# Mutating a minibinder against DsbH

The target is the disulfide bond reductase DsbH from Chlamydia pneumoniae.

Target sequence: ARRRASGENLQQTRPIAAANLQWESYAEALEHSKQDHKPICLFFTGSDWCMWCIKMQDQILQSSEFKHFAGVHLHMVEVDFPQKNHQPEEQRQKNQELKAQYKVTGFPELVFIDAEGKQLARMGFEPGGGAAYVSKVKSALKLR

Starting binder sequence: QSLRDFFMRLFDIMFEERVRRETGKSVEQLSSAEFQKLGREHQRLMNPFRRRVERELARLLGQ

Backbone model:
């Protein structure tokens, strides 16, 4: 597909562009969640090998709907398991510990936790776009 | 990179074929549970295949 510029019909509604996701370390997310009580979203992913994870990123996490929702409600943490790119050993070990702690067996997976580390919900990739995905996340987290 | 894009297209085509062969449905007709089950299995089988192809290409080009 390609993008075509459109200059017609200047009276169309103009959505405010969503700010990019702000990725926090696990430690930062815990600290911030204690202060503002927003859930932490752990994104378990294989950034350089996992095809469903790339689709998750492109179709859901980068959508305006998800960016907006996450900016208001979540602290986002990437828990990456690369196969080609270098990862510092300390980070690799921490990510393995999180994977074991939350018993994640496949990627991609979002695991939502509270400030004490208690699991609130989990969801994998689903087609259907960001708006549908956010609706499911809101339901799972019991948000309006 | 164009090789990543090629494998993404191949991944999608083979997933559509797997779904049709195993269920008689298109991907759009799958329930969420069906999608998760078939999608996870598809990735599990495709990852080692992709790695093998990438290694063979590196051998042919880097020899």
């Amino acid at each position: 597909a390609r993008r075509r510029a459109s200059g017609e019909n200047l009276q169309q509604t103009r959505p405010i562009a969503a700010a990019n996701l702000q990725w926090e370390s696990y430690a930062e997310a815990l600290e911030h969640s204690k202060q503002d009580h927003k859930p932490i979203c752990l994104f378990f992913t294989g950034s350089d090998w996992c095809m469903w994870c790339i689709k998750m990123q492109d179709q859901i996490l980068q959508s305006s709907e998800f960016k907006h929702f996450a900016g208001v409600h979540l602290h986002m943490v990437e828990v990456d398991f690369p196969q080609k790119n270098h990862q510092p050993e300390e980070q690799r070990q921490k990510n393995q510990e999180l994977k074991a702690q939350y018993k994640v067996t496949g990627f991609p997976e979002l695991v939502f936790i509270d400030a004490e580390g208690k699991q609130l919900a989990r969801m994998g990739f689903e087609p259907g776009g960001g708006a549908a995905y956010v609706s499911k996340v809101k339901s799972a987290l019991k948000l309006r | 990179q164009s090789l990543r894009d090629f494998f993404m297209r191949l991944f999608d085509i083979m997933f559509e074929e797997r779904v049709r062969r195993e269920t008689g449905k298109s991907v759009e007709q799958l329930s969420s549970a069906e999608f998760q089950k078939l999608g996870r299995e598809h990735q599990r089988l495709m990852n080692p295949f992709r790695r093998r192809v990438e290694r063979e290409l590196a051998r042919l080009l880097g020899q």

Every structure and every effect on binding described here is computed, and none is measured.

## R4->Y/G39->Q

True or false: R4->Y/G39->Q changes binding very little compared with the starting design, our first reference? False; predicted binding deteriorates sharply.

In the reference, R4 on binder helix 1 rests against target I54, and the backbone of G39 on helix 2 hydrogen-bonds to target W52. The mutant cannot be placed reliably. Glycine has no side chain, so glutamine may crowd W52, although either mutation could be responsible.

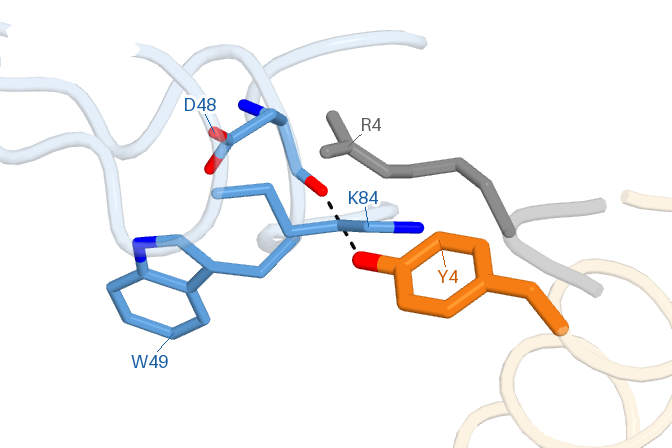
R4->Y near target D48, W49 and K84, with the old binder laid onto the new pose (old side chain gray, new orange, target residues blue). Here and below, any dashes link polar atoms that lie close in one sampled model; a bond that most other predictions lack is treated as absent in the text.

## F7->L/M8->E

Is F7->L/M8->E a better binder, a worse one, or equivalent? About equivalent in the prediction, so the reference stays.

Binder F7 only grazes target M51, and leucine makes no lasting contact. Binder M8 lies against target M51, I54 and K55. The mutant sits differently, with E8 touching target W52, hydrogen-bonding to Q59, and forming a salt bridge and a backbone hydrogen bond with K55. These polar contacts may offset the lost packing.

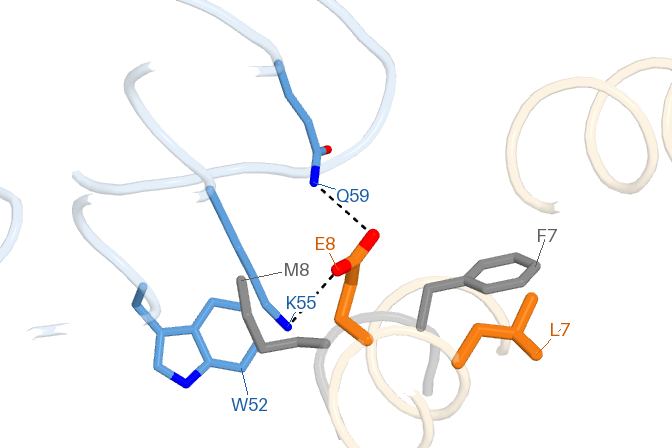
M8->E and F7->L with target W52, K55 and Q59, the old binder overlaid on the new pose.

## R4->H/M8->I

What's the verdict on R4->H/M8->I? Unfavourable, with weaker predicted binding.

Binder H4 still meets target I54, but I8 reaches only I54 and K55, missing M51. Elsewhere, binder Q43 loses its hydrogen bond to the target F107 backbone, while binder R50 gains packing against target W49. Branched isoleucine may fit here less well than flexible methionine, though its effect is not isolated.

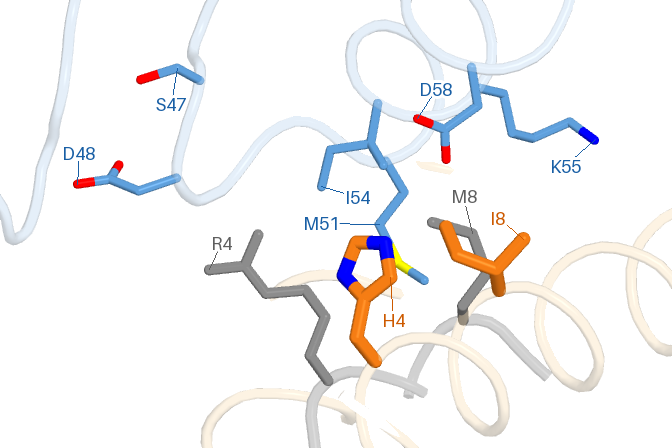
M8->I and R4->H with target M51, I54, K55 and D58.

## N47->I/R51->Q

Does N47->I/R51->Q make the binder hold the target better? No, predicted binding stays about the same, and the reference is kept.

On binder helix 2, isoleucine leans on target W49 as asparagine does, and position 51 remains at the fringe of target Q83. Binder M8 loses contact with target K55, R50 its packing against target M51, and E54 its salt bridge to target K84. The contacts do not explain why these losses cost so little.

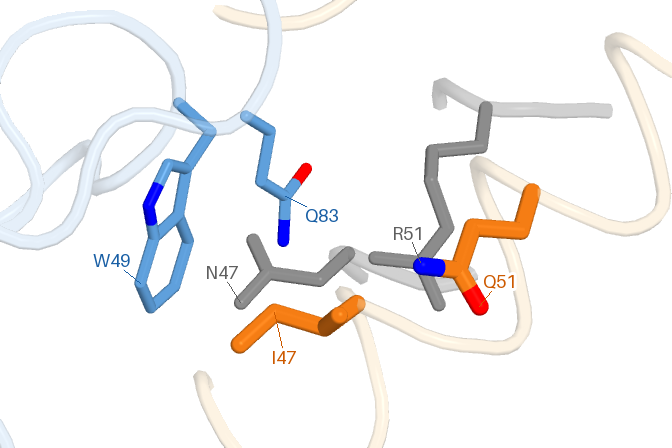
N47->I and R51->Q with target W49 and Q83.

## R40->H/R50->Q

How does R40->H/R50->Q affect the thermodynamic favourability of binding? It is predicted to go up, and this mutant becomes the reference.

Binder R40 gives up a salt bridge with target E109, leaving a histidine that skims W52 and F107. Binder R50 hydrogen-bonds to the target W49 backbone and lies against M51, but also puts positive charge beside K84. Neutral glutamine only brushes these residues. Relief of that repulsion may outweigh the lost contacts, though neither mutation is tested alone.

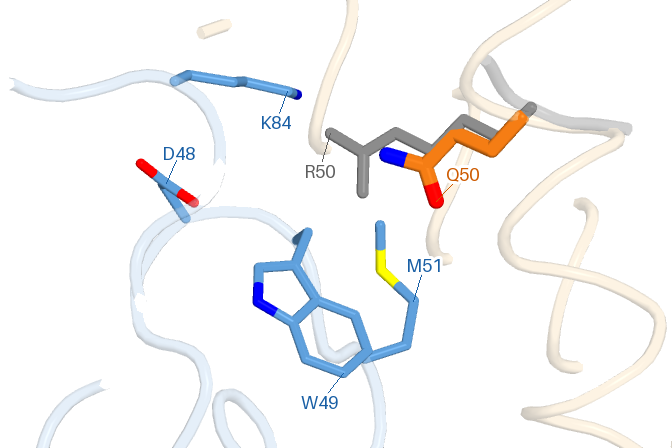
R50->Q with target D48, W49, M51 and K84.

## F35->Y/Q36->A/Q50->Y/R51->Q

Could F35->Y/Q36->A/Q50->Y/R51->Q cost the binder some of its grip? Yes, the predicted grip loosens greatly, and no dependable pose emerges.

Binder F35 nestles among target W52, F125 and P127, while Q36 hydrogen-bonds to the F125 backbone. Binder Q50 and R51 make only glancing contact. Tyrosine brings a hydroxyl to the nonpolar patch around position 35, and alanine has no hydrogen-bonding side chain; either might contribute.

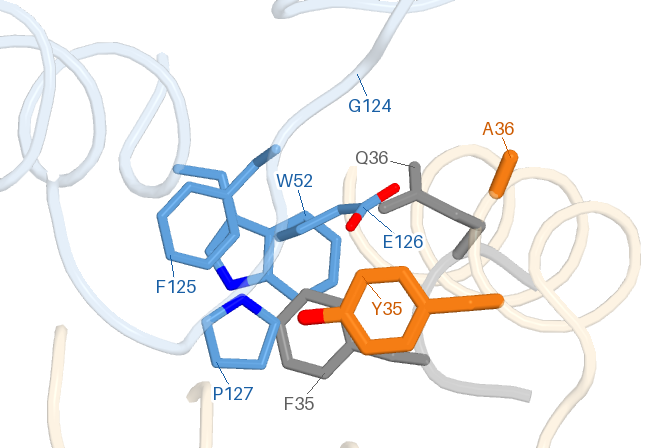
F35->Y and Q36->A with target W52, G124, F125, E126 and P127.

## F11->L/D12->Q/G39->Y/N47->W

True or false: F11->L/D12->Q/G39->Y/N47->W leaves binding close to that of the reference? False; computed binding deteriorates severely, and the pose is uncertain.

All these binder positions meet the target: F11 at M51 and W52, D12 through a salt bridge to K55, G39 at W52, and N47 at W49. Losing a ring and a charge on helix 1 while adding bulk on helix 2 offers several possible causes.

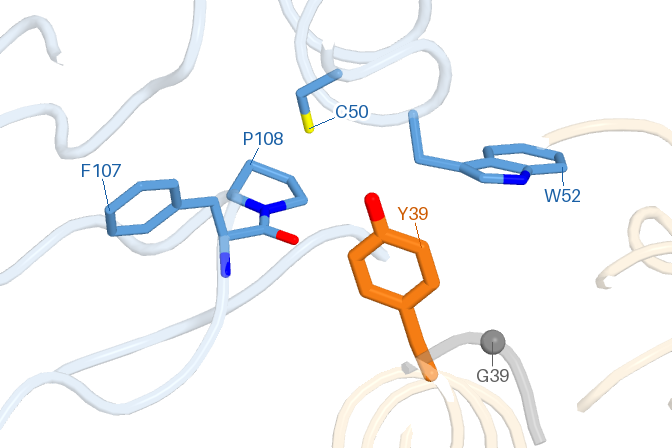
G39->Y with target C50, W52, F107 and P108.

## F35->S/Q43->V/N47->Q/R51->S

How would you rate F35->S/Q43->V/N47->Q/R51->S: better, worse or equivalent? A much worse binder by prediction, with no trustworthy placement.

In the reference, binder Q43 sits against target C50 and W52 and hydrogen-bonds to the backbone of M51, W52 and F107. Valine's side chain cannot make such bonds, and serine offers little to replace the ring of binder F35. Both are plausible causes, though the changes facing target W49 and Q83 may matter too.

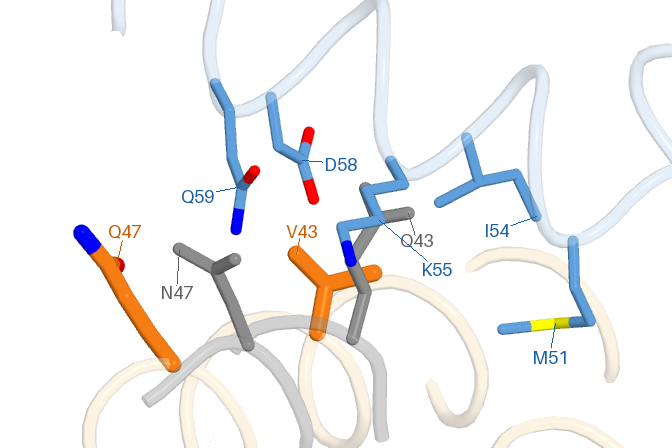
Q43->V and N47->Q with target M51, I54, K55, D58 and Q59, the old binder overlaid on the new pose.

## M8->E/F35->V

What's the verdict on M8->E/F35->V? Strongly unfavourable, with far weaker predicted binding and an unresolved pose.

Binder M8->E is tolerated alongside F7->L in the starting design, so suspicion falls on F35->V. Valine is hydrophobic but probably too short to span target W52, F125 and P127. The different backgrounds keep this an inference.

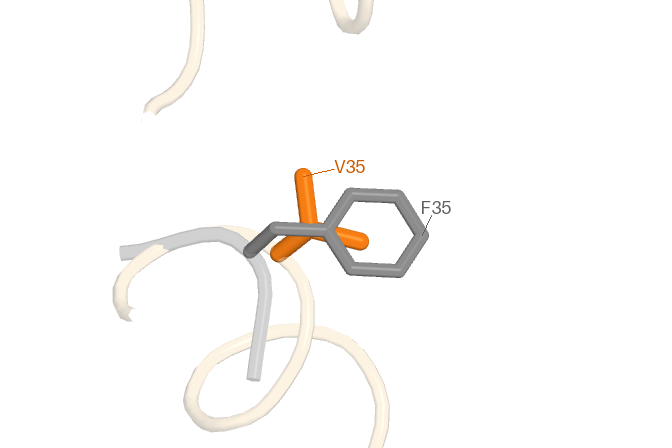
F35->V, the old binder overlaid on the new pose, with no target residue near enough to draw.

## D5->E/Q50->M

Does D5->E/Q50->M improve binding? No, modelled binding stays about the same, and neither mutation is kept.

Binder position 5 has no persistent target contact with either acid, while M50 settles against target M51. Binder R4 trades target I54 for a salt bridge with D58, and binder Q36 gains contact with target G124. Position 50 seems to accept either uncharged side chain.

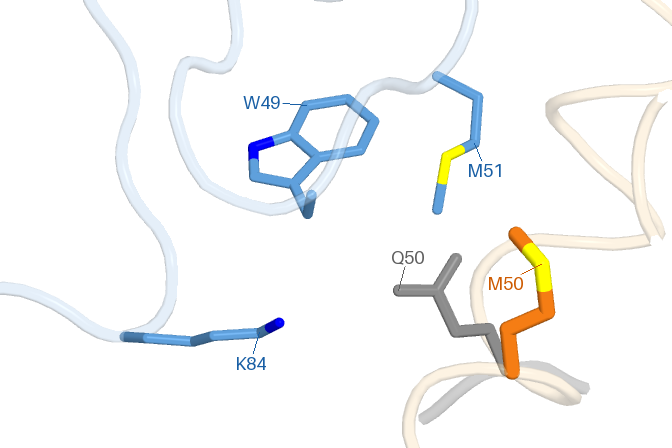
Q50->M with target W49, M51 and K84.

## N47->R/V53->F

What does N47->R/V53->F do to the favourability of binding? It goes up in the prediction, making this mutant the reference.

Binder R47 keeps the contact with target W49 and adds a hydrogen bond to Q83. Arginine suits such a spot, since its long chain can lie along a ring while its tip reaches a polar partner. Binder F53 makes no steady target contact, but could act through the fold. Binder F7, Q36 and H40 also gain packing against target M51, G124 and F107, respectively.

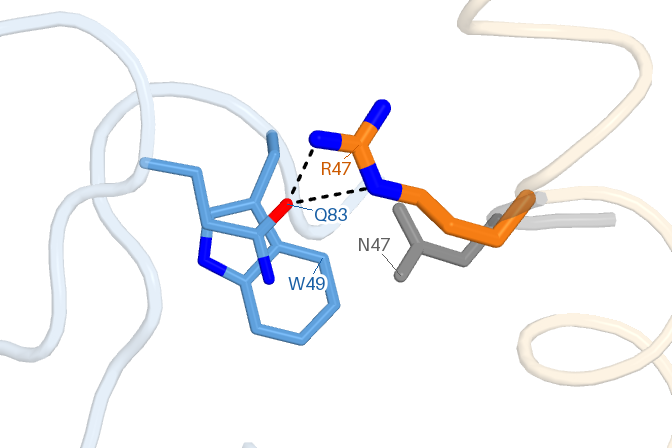
N47->R with target W49 and Q83.

## S32->K/H40->L

Could S32->K/H40->L weaken the binder's hold? Yes, the modelled hold loosens a great deal.

Binder K32 replaces serine's hydrogen bond to target E126 with packing and a salt bridge. However, binder H40 fits against target G106 and F107, whereas leucine hardly reaches W52 and F107. Binder R4, Q36 and Q43 also lose packing against target I54, G124 and C50, respectively. The new charge pair apparently cannot make up for a poorer overall fit.

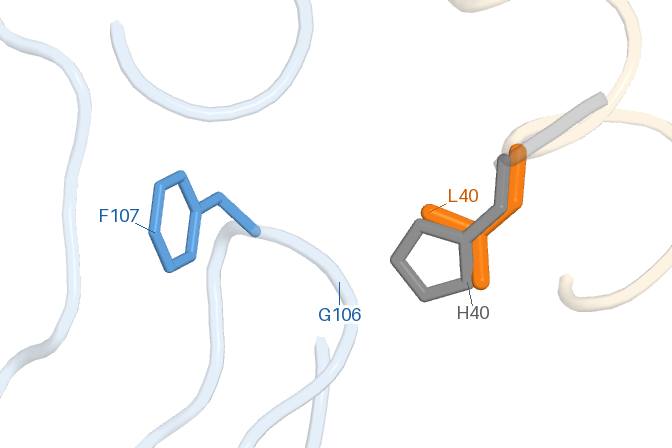
H40->L with target G106 and F107.

## R4->F/F7->Y/Q36->Y/R47->V

True or false: R4->F/F7->Y/Q36->Y/R47->V makes little difference to binding? False; binding is predicted to deteriorate.

Binder F4 covers target M51 and I54, and Y7 retains M51. Binder Y36 touches target G124 and E109, hydrogen-bonding to E109 instead of the F125 backbone. Binder V47 keeps target W49 but loses Q83. The forfeited hydrogen bonds may matter more than the gains, which include binder S32 reaching target K136 and F35 reaching target E126.

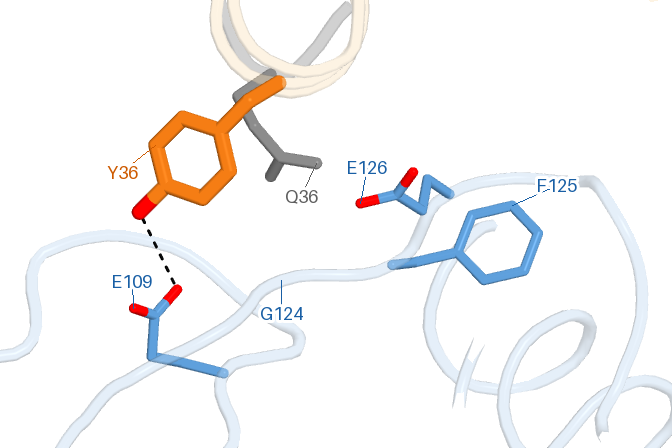
Q36->Y with target E109, G124, F125 and E126.

## M8->W/F11->I/S32->K/R47->I

Is M8->W/F11->I/S32->K/R47->I better, worse or equivalent? It is predicted to be a far worse binder.

The pose shifts, and binder W8 spreads beyond target M51, I54 and K55 to D58 and Q59, hydrogen-bonding to D58. Meanwhile, binder I11 loses target W52 and scarcely meets M51, K32 loses target E126, and I47 leaves target W49 and Q83 for M51. Broader contact at one position seems a poor trade for these anchors.

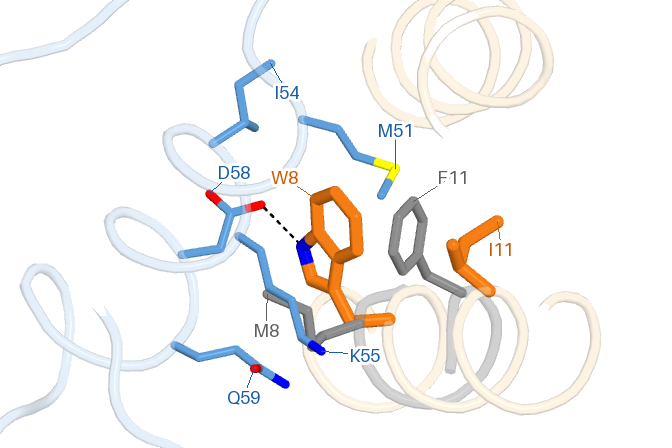
M8->W and F11->I with target M51, I54, K55, D58 and Q59, the old binder overlaid on the new pose.

## R20->L/E22->K/L45->A/L57->G

What's the verdict on R20->L/E22->K/L45->A/L57->G? Mildly favourable: predicted binding improves slightly, and the mutant becomes the reference.

Binder positions 20 and 22 lie on helix 1, and 45 and 57 on helix 2. None holds a steady contact with the target before or after, so the contacts leave this small gain unexplained.

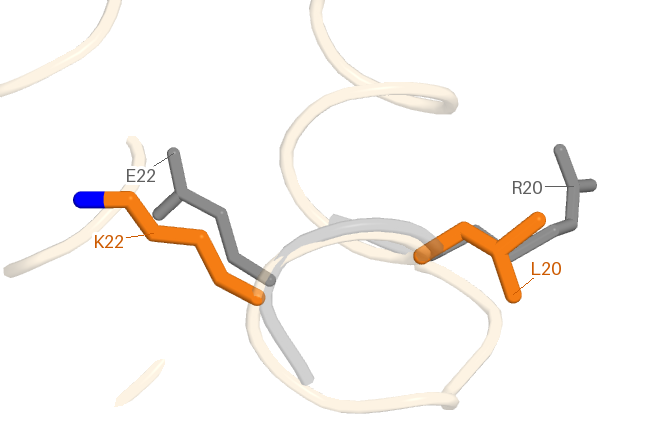
R20->L and E22->K, with no target residue near enough to draw.

## F11->L/F35->V

Does F11->L/F35->V help the binder bind? No, it is expected to bind far worse, and its position on the target becomes uncertain.

Binder F11 and F35 approach target W52 from different helices, with F11 also covering M51 and F35 covering F125 and P127. Both replacements are nonpolar but smaller, which suggests that this patch needs size or aromatic shape as well as hydrophobicity.

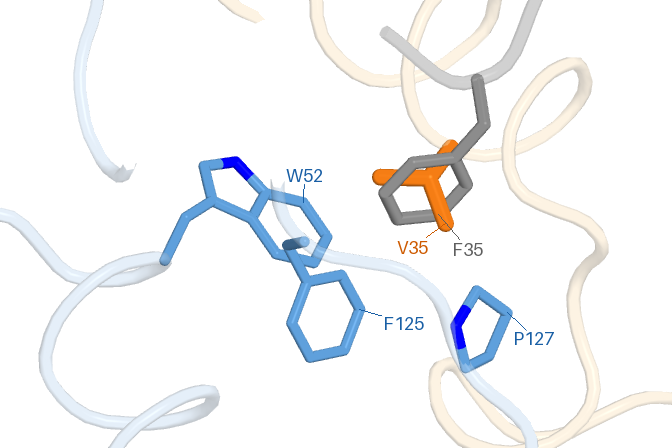
F35->V with target W52, F125 and P127.

## F7->R/D12->N/F35->I/G39->F

How does the favourability of binding respond to F7->R/D12->N/F35->I/G39->F? It falls steeply in the prediction, with no reliable pose.

Binder R7 puts a charge where phenylalanine meets target M51, and N12 cannot form the salt bridge to target K55. Beside target W52, a ring is removed at binder position 35 and another is added at 39, where room is probably scarce. Any of these could contribute.

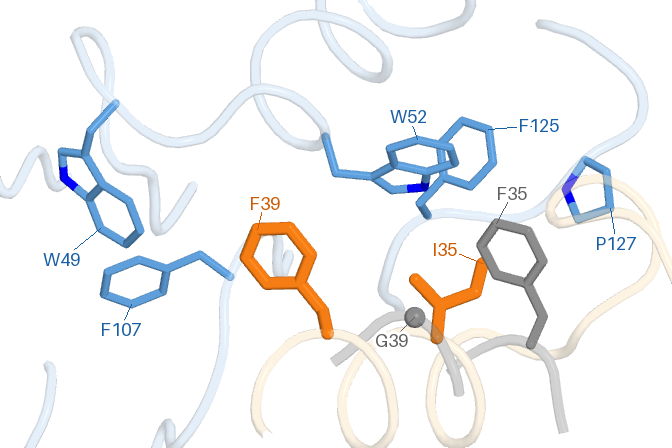
F35->I and G39->F with target W49, W52, F107, F125 and P127.

## F7->L/G39->A/R47->N/P48->V

Could F7->L/G39->A/R47->N/P48->V cost the binder some grip? Yes, though the predicted grip loosens only slightly.

Binder A39 keeps the backbone hydrogen bond to target W52 and also rests against it, so a methyl group appears to fit. Binder L7 retains target M51, Q50 gains contact with it, and position 48 stays off the interface. Binder N47 keeps target W49 but loses the bond to Q83, a possible source of the decline.

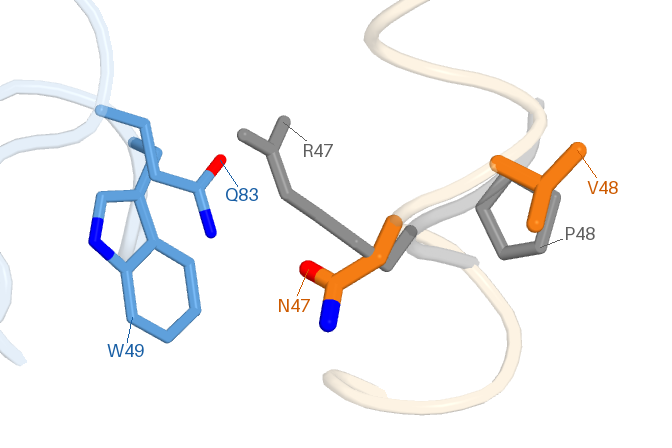
R47->N and P48->V with target W49 and Q83.

## Q29->E/H40->R/R47->N/Q50->R

True or false: Q29->E/H40->R/R47->N/Q50->R changes binding very little? False; modelled binding deteriorates.

Binder loop position 29 stays off the interface. Binder R40 exchanges target G106 for the E109 salt bridge, Q36 loses target G124, and N47 loses target Q83 and only grazes W49. Binder R50 swaps glutamine's bond to the target W49 backbone for packing there and a bond to Q83, but again brings positive charge near K84. This fits the idea of repulsion there without isolating it.

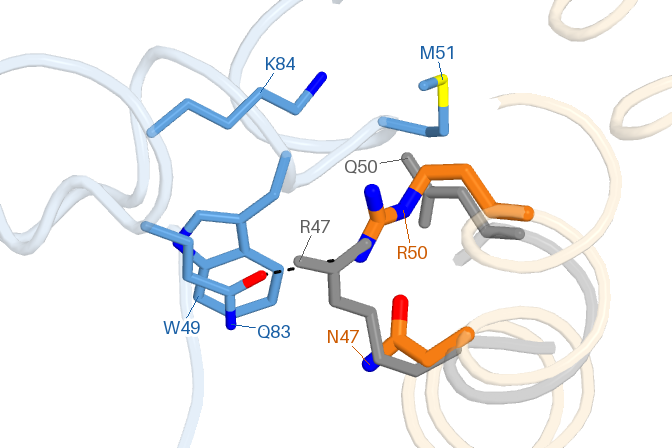
Q50->R and R47->N with target W49, M51, Q83 and K84.

## R20->L/E22->K/R40->H/L45->A/N47->R/R50->Q/V53->F/L57->G

The best design overall combines R40->H/R50->Q, N47->R/V53->F and R20->L/E22->K/L45->A/L57->G. It is predicted to bind far better than the starting design, with a confidently modelled interface.

Final binder sequence: QSLRDFFMRLFDIMFEERVLRKTGKSVEQLSSAEFQKLGHEHQRAMRPFQRRFEREGARLLGQ

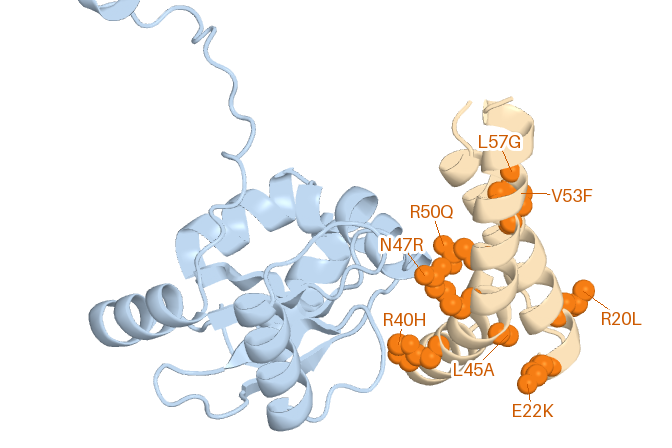
The whole final complex, with the target pale blue, the binder pale orange and side chains that differ from the start as orange spheres.

So what does DsbH want from a binder? The predictions favour aromatic rings around target W52, supplied by binder F11, F15 and F35, with a small residue, glycine or perhaps alanine, at 39. Binder R4, F7 and M8 cover the neighbouring nonpolar patch around target M51 and I54.

Around that core, the favoured design offers polar partners. Binder Q36, Q43 and Q50 hydrogen-bond to the backbone of target F125, M51 and W49, respectively. Binder D12 and E54 pair with target K55 and K84, and binder S32 bonds to target E126. Histidine at 40 fits against target G106, while arginine at 47 spans target W49 and Q83.

The predictions argue against replacing binder F35 or F11, adding bulk at 39, combining K32 with L40, or placing positive charge at 50 beside target K84. Because the mutations come in groups, these are inferences, best supported where the pattern recurs, as it does at binder positions 35 and 39.